The target is a PLAT domain-containing protein from metagenomes, and the sequence shown may be just one domain of it.

Target sequence: MKQEFIRGSRKRFETTITDLSGNAQNPDAGTCFVRLEKGGIYNPDSTPWHLCSAVGGTGEFGADIWLQNSLTLGDWVARFKWEIAGVPDYDSFEFVLKRKDQPWVNRGGPRL

The binder is an antibody Fv, starting from: VH: DVQLQESGPSLVKPSQTLSLTCSVTGDSIEENRWSWIRKFPGNRLEYMGFVYDPVTRYYNPSLKSRISITRDTSKNQYYLDLNSVTTEDTATYYCANDNFDYWGQGTLVTVSA VL: DIVLTQSPATLSVTPGNSVSLSCRASQSVTNRLHWYQQKSHESPRLLIKYATTLVSGIPSRFSGSGSGTDFTLSINSVETEDFGMYFCQQSASLPPTFGGGTKLEIK

Predicted complex (target, then binder):
Amino acid sequence: MKQEFIRGSRKRFETTITDLSGNAQNPDAGTCFVRLEKGGIYNPDSTPWHLCSAVGGTGEFGADIWLQNSLTLGDWVARFKWEIAGVPDYDSFEFVLKRKDQPWVNRGGPRL
Amino acid sequence: DVQLQESGPSLVKPSQTLSLTCSVTGDSIEENRWSWIRKFPGNRLEYMGFVYDPVTRYYNPSLKSRISITRDTSKNQYYLDLNSVTTEDTATYYCANDNFDYWGQGTLVTVSA
Amino acid sequence: DIVLTQSPATLSVTPGNSVSLSCRASQSVTNRLHWYQQKSHESPRLLIKYATTLVSGIPSRFSGSGSGTDFTLSINSVETEDFGMYFCQQSASLPPTFGGGTKLEIK
């Protein structure tokens, strides 16, 4: 199940953080970050890390990221990292970045 | 061994900007939380904020309109700027690493007319 | 912000006796509570992390206990170098916050 996002829009990226028993738990303060990566973990085409904040109940953390028009279209990974009592953990999901569909919404509009 | 050292002026006039430097040795300041913390007269400690990477910052909401934390990885230094200071900003200022297990020695900054 | 309330504000003790210092949080911090010592004209020194974990190089006479909202730092057989200020600090929520401190002084 791969989500599709539109470049030039703002999107909330979020994860649910759990302990080893699968119970939701908040991470250590200031340790939850997300970045977007193109083409894998060490792809040079990636965003800076964005600090996550609580976006819902316990363990629900995320950040709103503006998907700049300069980002390359295609397959991306949203990668989260955090710490629980100093122990690092990670999560990720894949998405496809698309340009907004271009039916000629203004046929005769500027070709700039 | 990570070591941190604060530097900057010890006296600042009200309404001016307080500017401090933290010099870090024994570790790179890249992609980590590097913090400023201050201690007021009377032993009250206040967390001010961190710099994480080229763009990512956290600032205590109590200071958000006045505080800026920046860095220079080529010098392995990070900086505090606190604008529009008043006598209530008189404090000892510390830099500290991400887990607060290494602190600088602290520098007393007095804000006085 | 999470408020940390330390008690007592001042604790006078004869070296060789044992003491306990209290830190109470306004809401649960789970185990994300840390203890520092600060002597005059020195920077804070981390003693205990995550409520109970003794930091490497800290004497074993220091110990921590508690979770949630109630935490205790214990010093077994206080030595003369132990006098000074003690602070708790939480790392469960931004901003991190500190307690008001307990001064440990010679009786």

The site combines target loops around A29, W49 and A85 with strands bearing F33 and K81. Binder residues are marked VH or VL, and numbering runs sequentially along each chain. All structures and binding effects here are computed, not measured, and may be mistaken. Each mutant is built on the working design, the best so far, and compared with it.

Q: What does VL A92G + VL S93D do to the starting design?

A: The pair is expected to hurt badly and is dropped. Both original CDR-L3 residues only graze target A29, with VL A92 also brushing P27, yet the mutant has no reliable placement on the target. Glycine might loosen the loop beside VL S91, which hydrogen-bonds to A29 backbone to backbone, but neither substitution is tested alone.

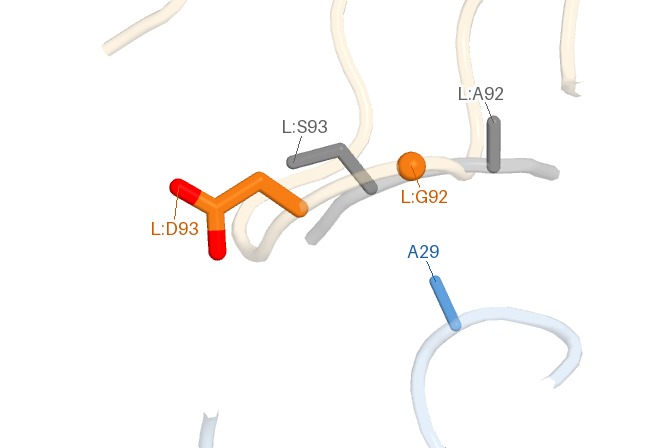
VL A92G + VL S93D beside target A29, with old side chains gray, new ones orange and target residues blue. Here and below, any dashes link polar atoms that lie close in one sampled model; the discussion ignores those that don't recur across predictions.

Q: How does VH R33F fare?

A: It is a far poorer predicted binder and is set aside. The CDR-H1 arginine hydrogen-bonds to the backbone of target A29 and rests against G30. With phenylalanine, no convincing complex emerges, probably because the ring cannot supply that hydrogen bond.

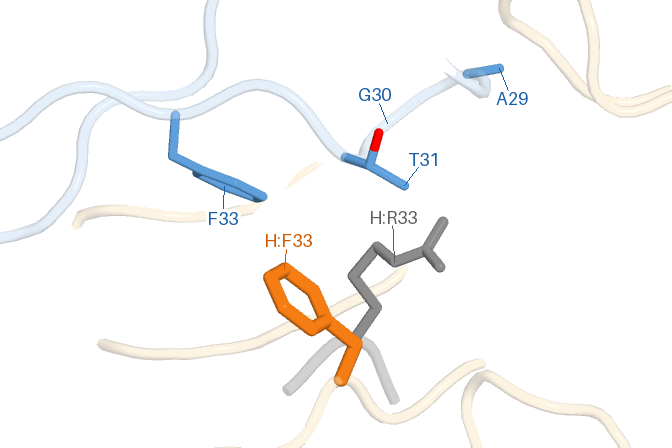
VH R33F, overlaid on the earlier design's pose, with target A29, G30, T31 and F33.

Q: What comes of VH N99H + VL A92N?

A: This mutant is predicted to bind more tightly and becomes the working design. In CDR-H3, VH N99 has no lasting contact, whereas histidine hydrogen-bonds to target E83. VL N92 brushes target P27 and A29 just as alanine does. Elsewhere, VH E31 gains a salt bridge to target R35. Histidine is a plausible partner for a carboxylate, though the credit belongs to the pair.

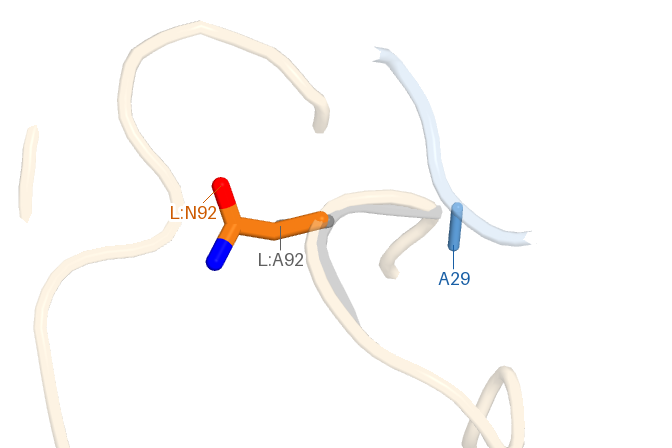
VL A92N next to target A29.

Q: What is the effect of VH F50Y?

A: It is predicted to be very harmful, so phenylalanine stays. That CDR-H2 ring lies against target F33 and L51. Tyrosine keeps F33 and adds a hydrogen bond to the target G30 backbone, but loses L51. VL R32 picks up target P27, while the bridge from VH E31 to target R35 disappears. The hydroxyl may shift the ring off its hydrophobic seat, costing more than the new bond repays.

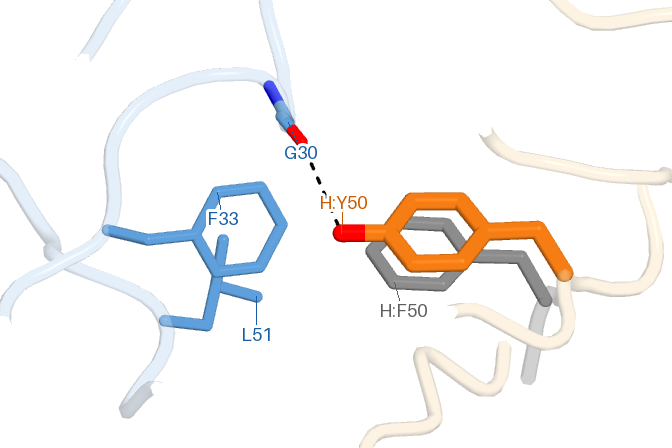
VH F50Y among target G30, F33 and L51.

Q: And VH Y52F + VL S93A?

A: The pair is predicted to be harmless but no improvement, and is not kept. In CDR-H2, phenylalanine preserves the tyrosine's packing with target F33 and W49, and leans on K81 instead of hydrogen-bonding to it. VL A93 grazes target A29, as serine does. VH R33 gains a bond to the target G30 backbone and VH D53 meets target W49, but the bridge to R35 is lost. The ring at VH 52 seems to matter more than its hydroxyl.

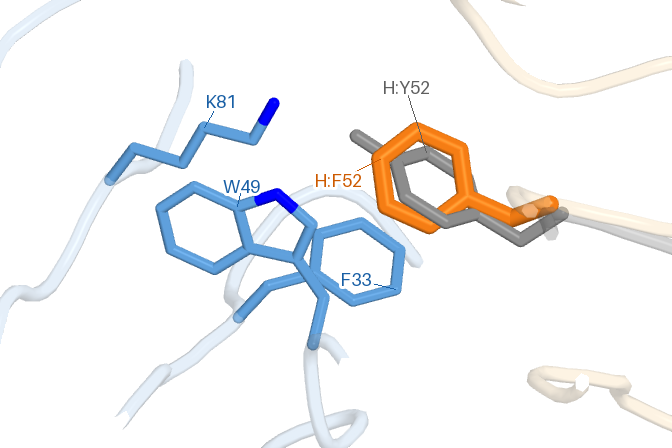
VH Y52F with target F33, W49 and K81.

Q: What follows from VH R33K + VH F50D + VL R32K + VL N92L?

A: The mutant is much less likely to bind, by the model, and is discarded. No dependable pose remains. Beforehand, VH R33 holds target A29 and G30, VH F50 covers target F33 and L51, and VL N92 is marginal. VL R32, in CDR-L1, bonds to the target N26 backbone and forms a salt bridge with D28. Lysine keeps arginine's charge but offers fewer hydrogen bonds, and aspartate suits a hydrophobic patch poorly. Any of these could contribute.

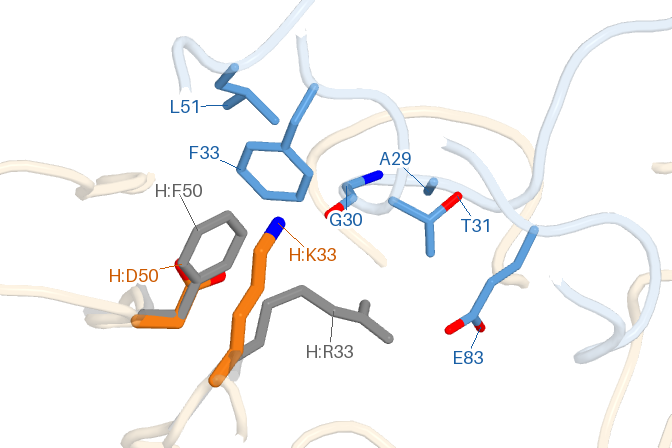
VH R33K + VH F50D, overlaid on the earlier design's pose, with target A29, G30, T31, F33, L51 and E83.

Q: How does VH T56V + VL Y50R compare?

A: It is predicted to bind more weakly, and the working design stands. VH T56 in CDR-H2 touches target F33 and hydrogen-bonds to the W49 backbone, while valine, lacking a hydroxyl, merely sits against W49. In CDR-L2, VL Y50 bonds to target D28 and the G86 backbone and packs against A85. Arginine engages only A85, through packing and a backbone bond. VH R33 gains its bond to target G30, but VH F50 loses target F33 and the R35 bridge goes. The missing polar contacts may explain the decline.

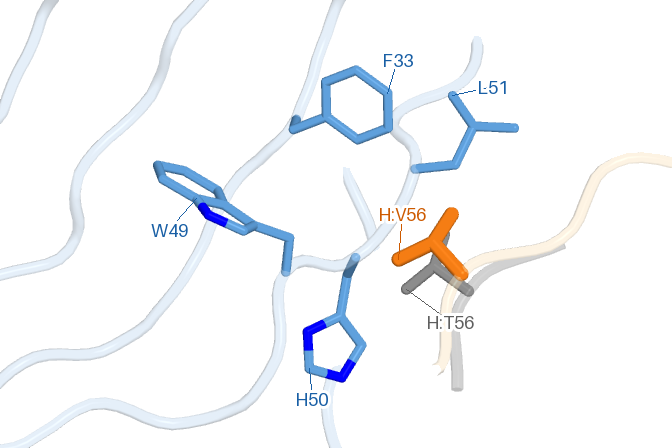
VH T56V near target F33, W49, H50 and L51.

Q: What does VH N32K do?

A: It is expected to help and joins the working design. Neither asparagine nor lysine at this CDR-H1 position steadily touches the target. However, neighboring VH R33 gains the bond to the target G30 backbone and packs against target F33, and VH D53 meets target W49. The effect is presumably indirect, perhaps through the loop's shape.

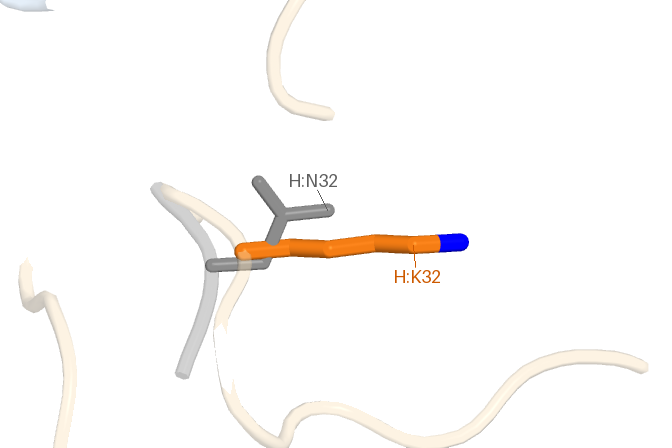
VH N32K, with no target residue near enough to draw.

Q: What about VH Y58L?

A: This is a poorer predicted binder, so tyrosine is retained. Both side chains at this CDR-H2 position lie against target L51, so the contacts alone do not explain the drop. A broad, flat ring may cover that leucine better.

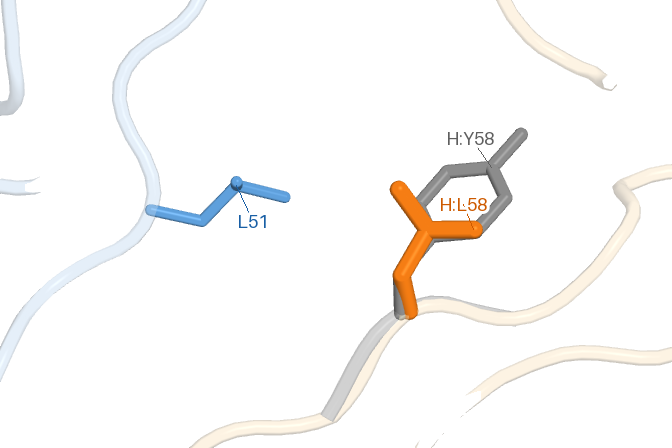
VH Y58L beside target L51.

Q: How does VH I29L + VH V55E + VL S93E + VL P96L turn out?

A: The mutant is more likely to bind, by the model, and all four substitutions carry forward. VH 29 in CDR-H1 makes no steady contact either way. VH E55 in CDR-H2 rests on target P48, as valine does. In CDR-L3, VL E93 still grazes target A29, and VL L96 now brushes it where proline has no stable contact. VH E31 adds a salt bridge to target K81. That charge pairing may contribute, but no single substitution can be credited.

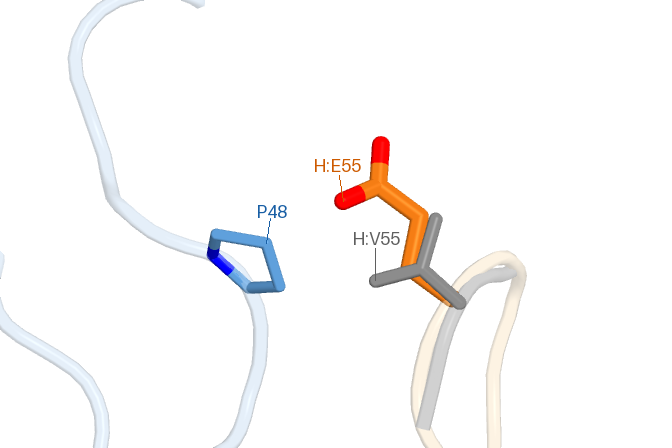
VH V55E against target P48.

Q: What happens with VL V55Q?

A: Predicted binding is about the same, and valine stays. This CDR-L2 position has no steady target contact with either residue. VL Y50 loses its packing against target D28, apparently at little cost.

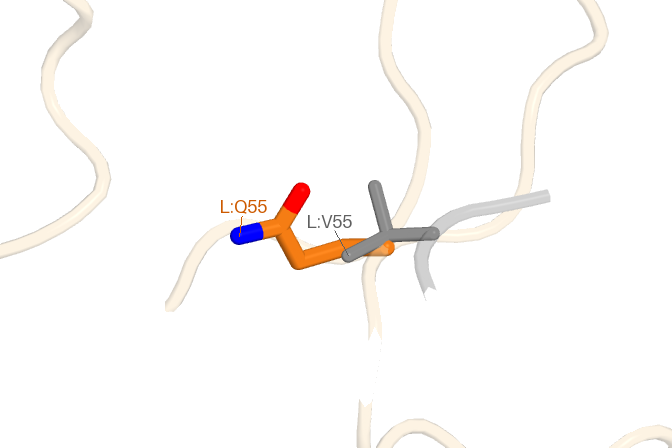
VL V55Q, with no target residue in drawing range.

Q: What is the result of VH R57T?

A: It is predicted to be harmless, with no gain, and is not adopted. Although its CDR-H2 neighbors both touch the target, neither arginine nor threonine here does so consistently, which may be why losing the charge matters little.

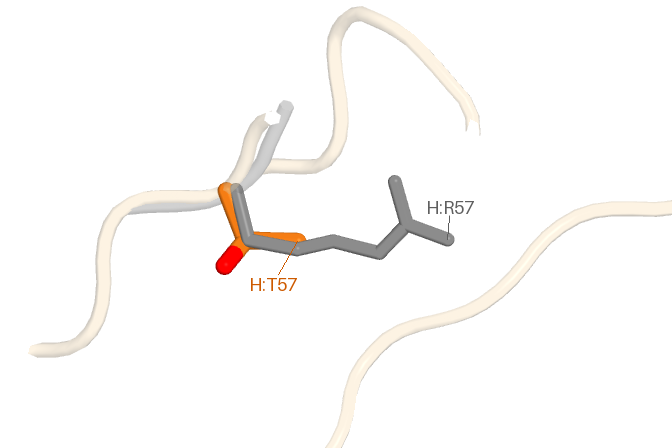
VH R57T, with no target residue close enough to show.

Q: And VH E30D?

A: It is expected neither to help nor to hurt, so glutamate remains. The substitution shortens an acidic CDR-H1 side chain that has no lasting target partner before or after.

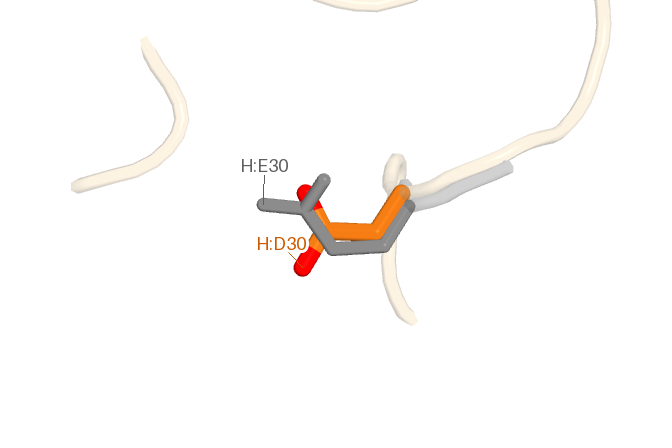
VH E30D, too far from the target for any of its residues to appear.

Q: What does VH P54K + VL T30G bring?

A: The mutant is about as likely to bind, by the model, and is left behind. Neither position, in CDR-H2 and CDR-L1 respectively, steadily contacts the target in either form. VH D53 gains a hydrogen bond to the target W49 backbone while VL Y50 loses packing with target D28, changes that may be minor or may offset each other.

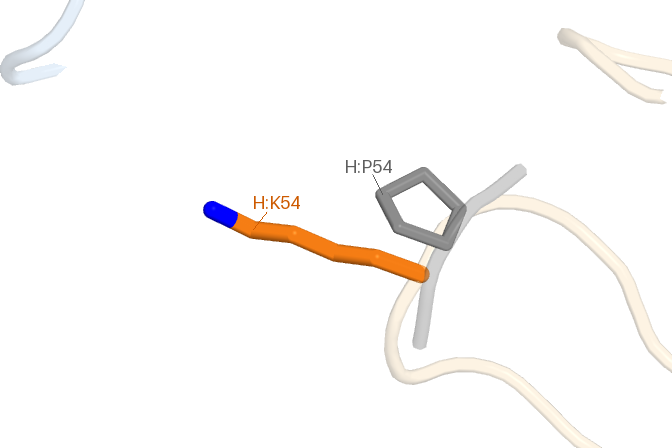
VH P54K + VL T30G, with no target residue near enough to include.

Q: How does VH P54K fare alone?

A: Predicted binding is again essentially unchanged, and proline stays. Like proline, lysine finds no regular target partner. With the paired mutant, this suggests that VL T30G also has little effect.

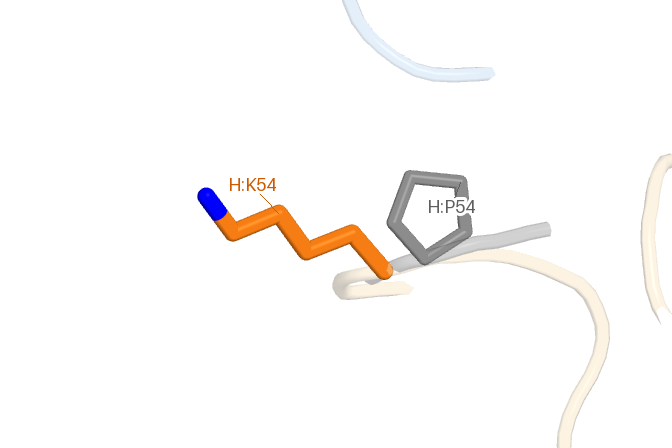
VH P54K, with no target residue within drawing distance.

The best design overall carries VH I29L + VH N32K + VH V55E + VH N99H + VL A92N + VL S93E + VL P96L. It is a far better predicted binder than the start, with a confidently modelled interface.

Final sequence: VH: DVQLQESGPSLVKPSQTLSLTCSVTGDSLEEKRWSWIRKFPGNRLEYMGFVYDPETRYYNPSLKSRISITRDTSKNQYYLDLNSVTTEDTATYYCANDHFDYWGQGTLVTVSA VL: DIVLTQSPATLSVTPGNSVSLSCRASQSVTNRLHWYQQKSHESPRLLIKYATTLVSGIPSRFSGSGSGTDFTLSINSVETEDFGMYFCQQSNELPLTFGGGTKLEIK

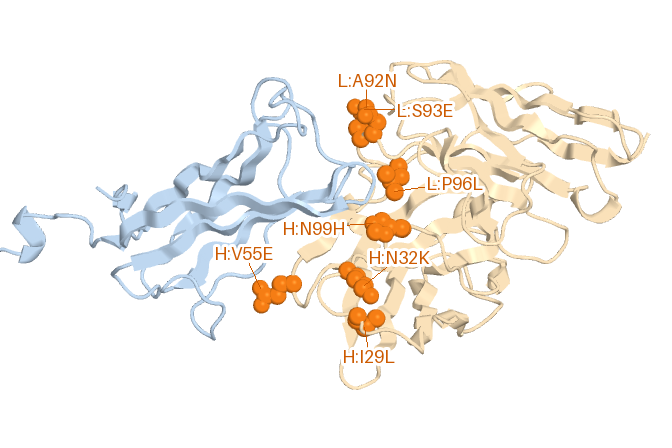
The whole final complex, with the target pale blue, the binder pale orange and side chains that differ from the start as orange spheres.

For this target, the predictions favor polar partners along the loop from N26 to G30: arginine at VH 33 and VL 32, the backbone bond from VL S91, and tyrosine at VL 50 linking D28 to G86. VL L94 adds nonpolar cover over target A29 and G30. Across target F33, W49 and L51 they favor aromatic rings, with phenylalanine at VH 50, tyrosine or phenylalanine at VH 52 and tyrosine at VH 58, alongside the hydroxyl of VH T56. The target's charged strand residues are met by VH E31, opposite R35 and K81, and VH H99, opposite E83. Lysine at VH 32 appears to help indirectly. VH D98 sits near the like charge of target E83, a possible weakness left untested.

The predictions argue against phenylalanine at VH 33, tyrosine at VH 50 and leucine at VH 58. They also disfavor, as combinations, VL A92G + VL S93D, VH T56V + VL Y50R, and lysines at VH 33 and VL 32 together with VH F50D + VL N92L. The substitutions tried at VH 30, VH 54, VH 57, VL 30 and VL 55 make little predicted difference.